Mutations in a minibinder against a Lichenicoccus roseus cysteine methyltransferase

A tryptophan flanked by glycines marks one loop of the binding site on cysteine methyltransferase from Lichenicoccus roseus. The site also takes in the N-terminus, several strands, short stretches of helix and further loops. All structures and binding changes described here are computational predictions, not observations.

Target sequence, possibly a single domain: MRFLPQLSLHGPFGSLTVSEEDEGLVALDWGWGGDQQQTDLLRRAREQLHAYFDRELREFDLPLAPQGSAFQRAAWRAFGSVAFGSTCTCLELGSRCGIDPRALGRARSLNPLPILIPSHRLVGPRRPRAFIPEGTADTARFLIDLERNP

Starting binder, 91 residues: MKEVLEFREELRDLAREILREIEEEFNARIVIEDIDYEPDSITYKFKLKNKETGRVRFARLTVFLDDKGKPTVFIRERGDGDIVFRVFRLE

Each design is compared with the parent, the best binder up to that point.

S41A+F58H is superior to the starting binder by the score. Position 41, in the binder's second strand, only grazes target Ser69 and Gln72 as either serine or alanine, and position 58, in the third strand, has no lasting contact before or after. Binder Ile83 loses its packing on target Gly31. The contacts do not explain the gain, but both mutations carry forward.

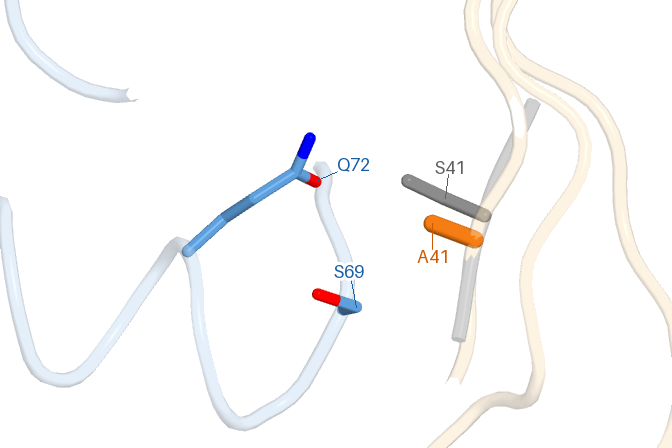
S41A near target Ser69 and Gln72, with the old side chain in gray, the new one in orange and target residues in blue. Only one of the repeated predictions is pictured each time, with dashes for its possible hydrogen bonds; the text follows the consensus of the predictions, so the two can differ.

D36I+K45F+F64Y+D82L is predicted to bind more tightly and becomes the parent. In the binder's first two strands, Asp36 and Lys45 hardly reach target Leu110. Their replacements both pack against it, Ile36 also meeting target Arg106, and Phe45 target Arg129 and Phe131. Binder Tyr64 keeps the ring against target Gly68 and Ser69 and adds a hydrogen bond to the Gly68 backbone, while loop residue Leu82 makes no stable contact. Covering the leucine with nonpolar side chains plausibly helps, though no mutation is tested alone.

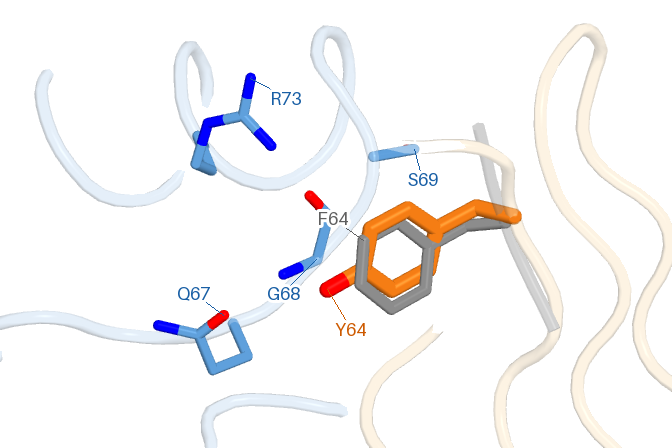
F64Y beside target Gln67, Gly68, Ser69 and Arg73.

Y64R+R78E+F85Y+R86Q is far inferior by the score. No reliable pose emerges, so the new contacts are unknown. In the parent, binder Tyr64 lies on target Gly68 and Ser69, Arg78 is marginal, and the fifth-strand residues Phe85 and Arg86 pack on target Asp29 to Gly31 and on Phe3, respectively. Disturbing several separate patches at once may account for the loss.

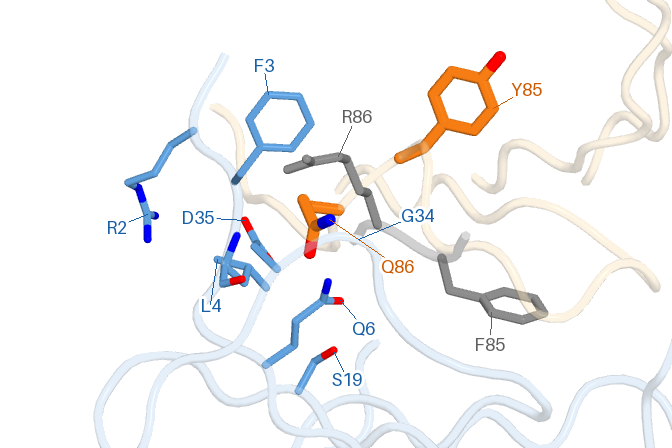
F85Y+R86Q laid onto the parent's pose, near target Phe3, Leu4, Gln6 and Gly34.

With A59Y+R76G, predicted binding is much weaker. Arg76, in the binder's fourth strand, forms a salt bridge with target Asp29 and packs on target Phe131. Glycine does neither, and the binder shifts. Tyr59 gains no stable contact where alanine brushed Phe131. The missing arginine is a likely cause, although glycine may also destabilize the strand and the tyrosine may contribute.

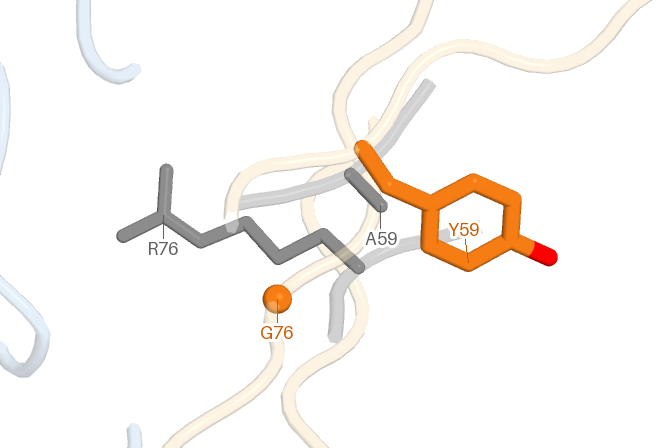
A59Y+R76G, with the parent laid onto the new pose and no target residue close enough to draw.

D40A+F45S+A59L+R60E scores as far inferior, and its placement on the target is uncertain. In the parent, the binder's loop residue Asp40 hydrogen-bonds to target Ser69 and the backbone of Ala70 and Phe71. A carboxylate suits the exposed amides at the start of this helix, and alanine cannot replace it. The design also removes binder Phe45 and Arg60, both packed on target Phe131, and enlarges the marginal Ala59, so the cause cannot be assigned.

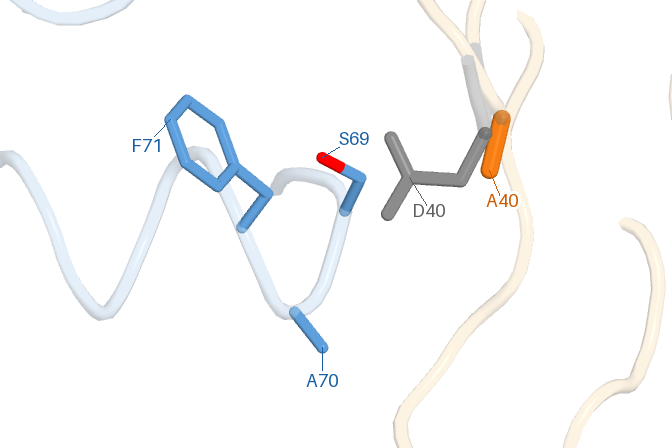
D40A next to target Ser69, Ala70 and Phe71.

I83V+V84A+E91P leaves predicted binding essentially unchanged, and the parent stays. Binder Ile83 packs on target Gly31, whereas Val83 only skims Trp32 and Gly33. Position 84 remains peripheral, and proline removes the salt bridge from binder Glu91 to target Arg2. These contacts appear dispensable in this pose, or are offset by new packing of binder Ile22 on target Met1.

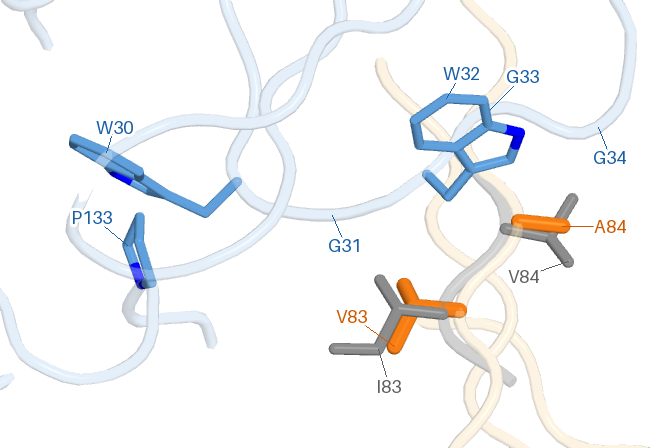
I83V+V84A along target Trp30 to Gly34, with Pro133 nearby.

F45Y+R89K is inferior to the parent by the score. Binder Tyr45 keeps target Leu110 but loses Arg129 and Phe131. In the fifth strand, Lys89 retains neither the arginine's salt bridge to target Glu21 nor its backbone hydrogen bond with target Arg2. Both mutations are conservative, yet the added hydroxyl may fit the patch poorly, and lysine lacks arginine's broad hydrogen-bonding head.

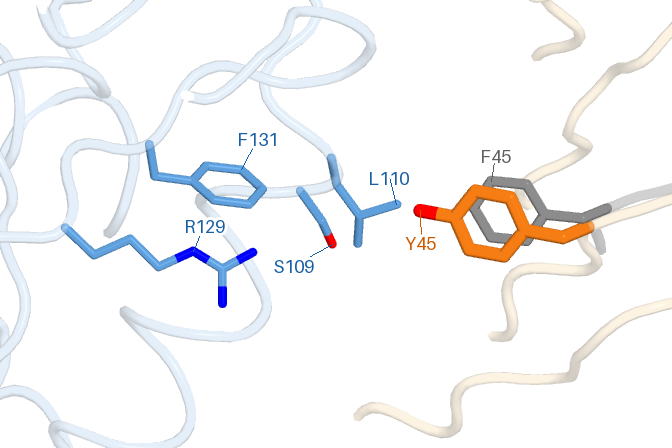
F45Y among target Ser109, Leu110, Arg129 and Phe131.

Y64N+F85Q+V87I is predicted to bind far more weakly, with no dependable pose. It replaces the binder rings lying on target Gly68 and Ser69 and on Asp29 to Gly31, and enlarges Val87, which packs on target Leu4 and Ser19. Glycines expose flat backbone that rings cover well, so smaller polar side chains may leave these surfaces bare.

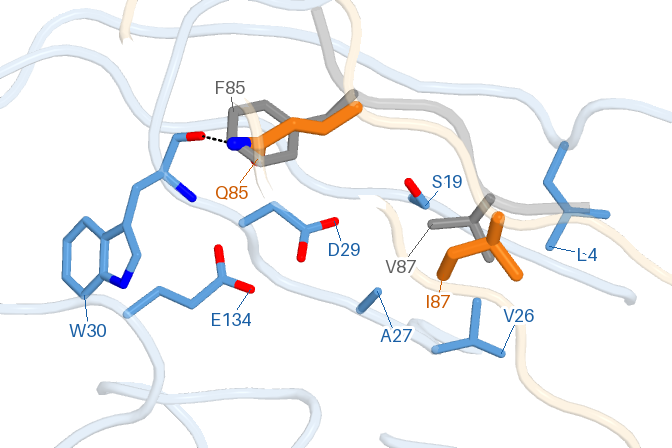
F85Q+V87I near target Leu4, Ser19, Asp29 and Trp30.

By the score, R78Y+V84S is superior, and both mutations are kept. Binder Ser84 packs on target Gly33 and Gly34, where valine made only glancing contact, while Tyr78 is as marginal as the arginine was. Binder Phe85 gains a backbone hydrogen bond with Gly34, and binder His58 replaces Arg60 against target Phe131. The small serine may let the strand approach the glycine-rich loop, though its effect is not isolated.

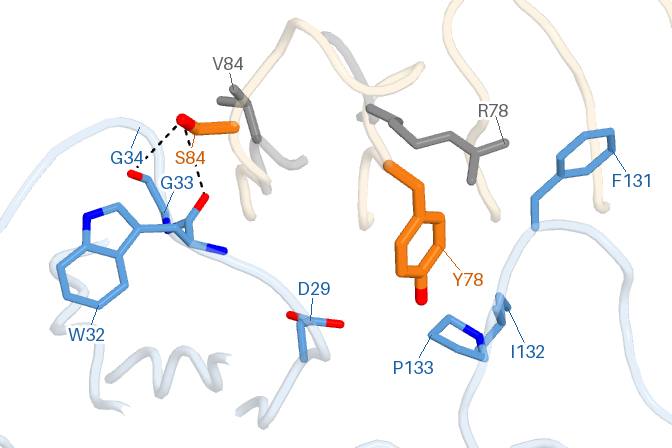
R78Y+V84S near target Asp29, Trp32, Gly33, Gly34 and Phe131.

E38D+V87H+F88V is predicted to bind more tightly and is the new parent. Asp38, in the binder's first strand, keeps the hydrogen bond to target Gln72, packs on Phe71 and forms a salt bridge with Arg106. Binder His87 hydrogen-bonds to target Glu21 and Gln67, leaving the valine's place at Leu4 and Ser19. Val88 gives up the phenylalanine's packing on target Met1 and Phe3.

The pose shifts, and the fifth strand slides by about two residues. Binder Phe85 now occupies the Leu4 and Ser19 site, while Ile83 takes over the backbone hydrogen bond to target Gln6. The gain may reflect this rearrangement as much as any one side chain.

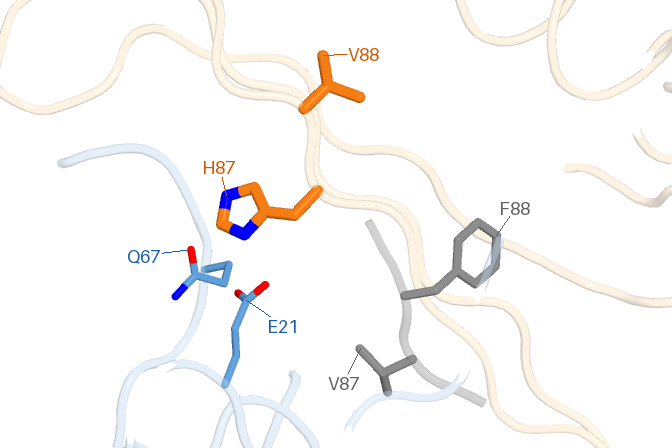
V87H+F88V with target Glu21 and Gln67, the parent laid onto the new pose.

Predicted binding becomes much weaker with D34N+Y64N+L82F+R86K. Neutral Asn34 loses the binder's salt bridge to target Arg129. Asn64 touches only Ser69 of the target's Gln67 to Ser69 stretch, Lys86 leaves target Met1, and position 82 stays marginal. Binder Asp80 and Gly81 also lose their hydrogen bonds to the target Trp32 backbone. Every design lacking a ring at 64 has fared badly, which suggests it matters, though other mutations always accompany the change.

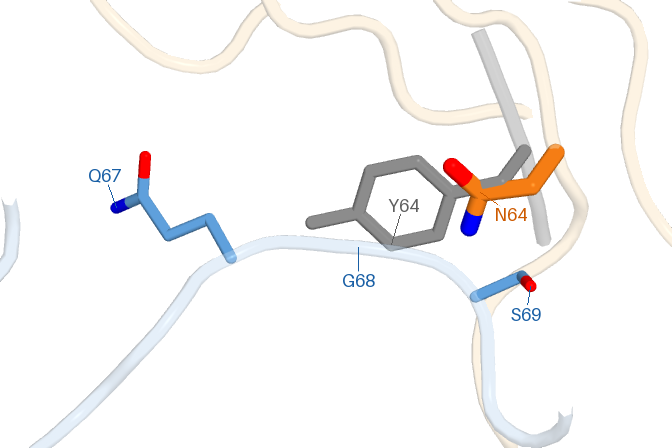
Y64N facing target Gln67, Gly68 and Ser69.

L82E+I83V is about level with the parent by the score and is not kept. Position 82 goes from faint contact to none. Binder Val83 loses the isoleucine's bond to target Gln6 and its packing on Thr17, Asp29 and Gly33. The pose shifts, bringing binder Thr72 against target Leu4 and Gln67 and binder Phe74 against Asp29, which may compensate.

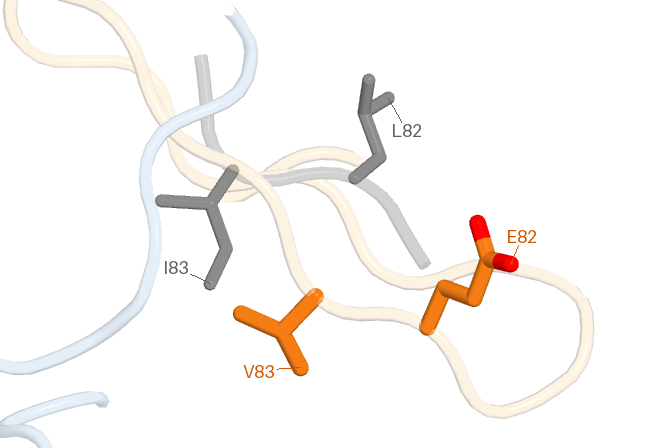
L82E+I83V, with the parent laid onto the new pose and no target residue within drawing range.

F74E+I75W is predicted to bind more weakly. In the binder's fourth strand, Phe74 packs on target Val26 and Gln67, whereas glutamate scarcely reaches Gln67. Trp75 loses the isoleucine's contact with target Met1, and the binder moves. A charge probably suits the valine surface poorly, and the indole may be too bulky for its position.

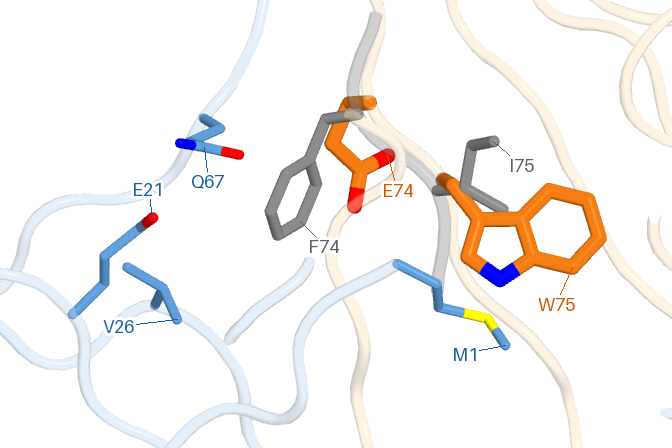
F74E+I75W near target Met1, Glu21, Val26 and Gln67.

R60A+D80E proves far inferior by the score. Binder Ala60 touches target Ile132 but cannot keep the arginine's salt bridge to Glu134. Glu80 preserves the loop's charge yet loses the hydrogen bond to the target Trp32 backbone, suggesting that length matters there. Packing on target Arg129, Phe131 and Val26 also lapses, so the damage extends beyond the mutated positions.

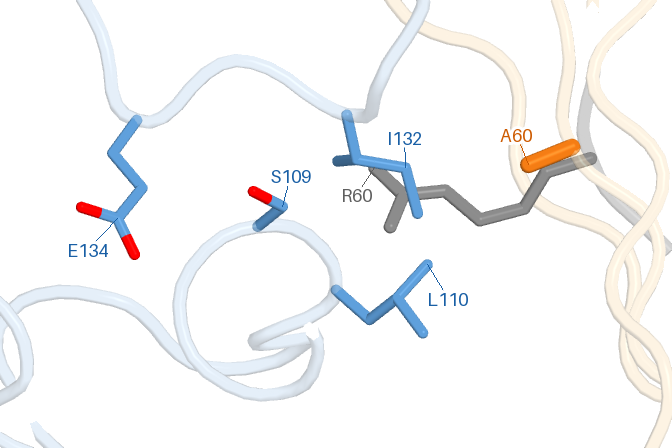
R60A near target Ser109, Leu110, Ile132 and Glu134.

For Y37K+L65I+I83V, predicted binding is weaker. Binder Lys37 keeps the backbone hydrogen bond to target Arg106, and position 65 has no stable target contact either way. Val83 again loses the isoleucine's contacts, and binder Glu25 and Ile75 leave target Met1. Since I83V also occurs in designs with no net change, the other mutations may contribute, perhaps through the binder's own fold.

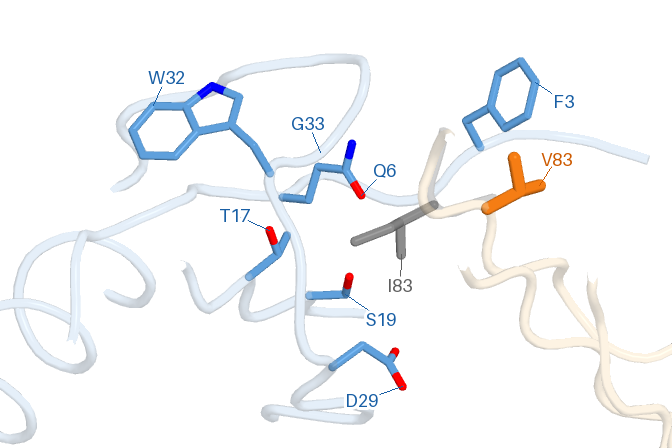
I83V near target Phe3, Gln6, Thr17, Asp29 and Gly33.

The best design overall is the one produced by E38D+V87H+F88V, which also carries S41A+F58H, D36I+K45F+F64Y+D82L and R78Y+V84S. It is far superior to the starting binder by the score, and its interface is predicted with confidence.

Final binder: MKEVLEFREELRDLAREILREIEEEFNARIVIEDIIYDPDAITYFFKLKNKETGRVRHARLTVYLDDKGKPTVFIREYGDGLISFRHVRLE

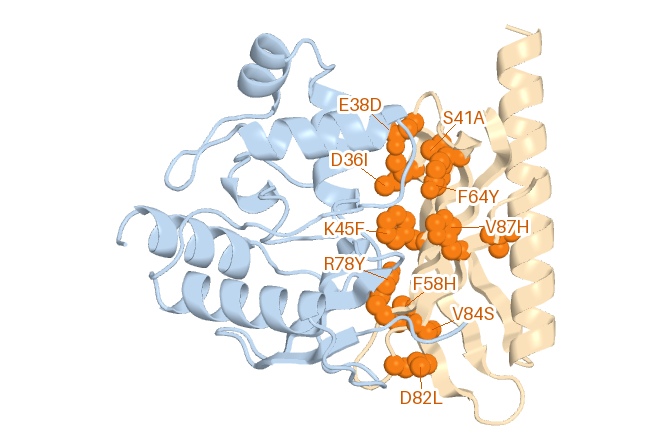
The final complex, with the target in pale blue, the binder in pale orange and side chains that differ from the start as orange spheres.

The predictions favor nonpolar cover for target Leu110 from binder Ile36 and Phe45, and aromatic rings at binder 64 over target Gln67 to Ser69, at 74 on Val26 and at 85 on Leu4 and Ser19. Binder His58 and Tyr78 pack on target Phe131, Ile75 meets Met1, and a small residue suits position 84. Around this packing, they favor short acidic side chains: binder Asp34 for target Arg129, Asp38 for Arg106, Asp40 for the helix start after Ser69, and Asp80 for the Trp32 backbone. Binder arginines at 60, 76 and 89 pair with target Glu134, Asp29 and Glu21, and His87 bridges Glu21 and Gln67.

Binder position 82 appears tolerant. The predictions disfavor replacing the interface rings with small or charged residues, stripping the paired charges, and assuming that swaps such as arginine to lysine or aspartate to glutamate are harmless. Because the mutations come in groups, each preference at a single position remains an inference.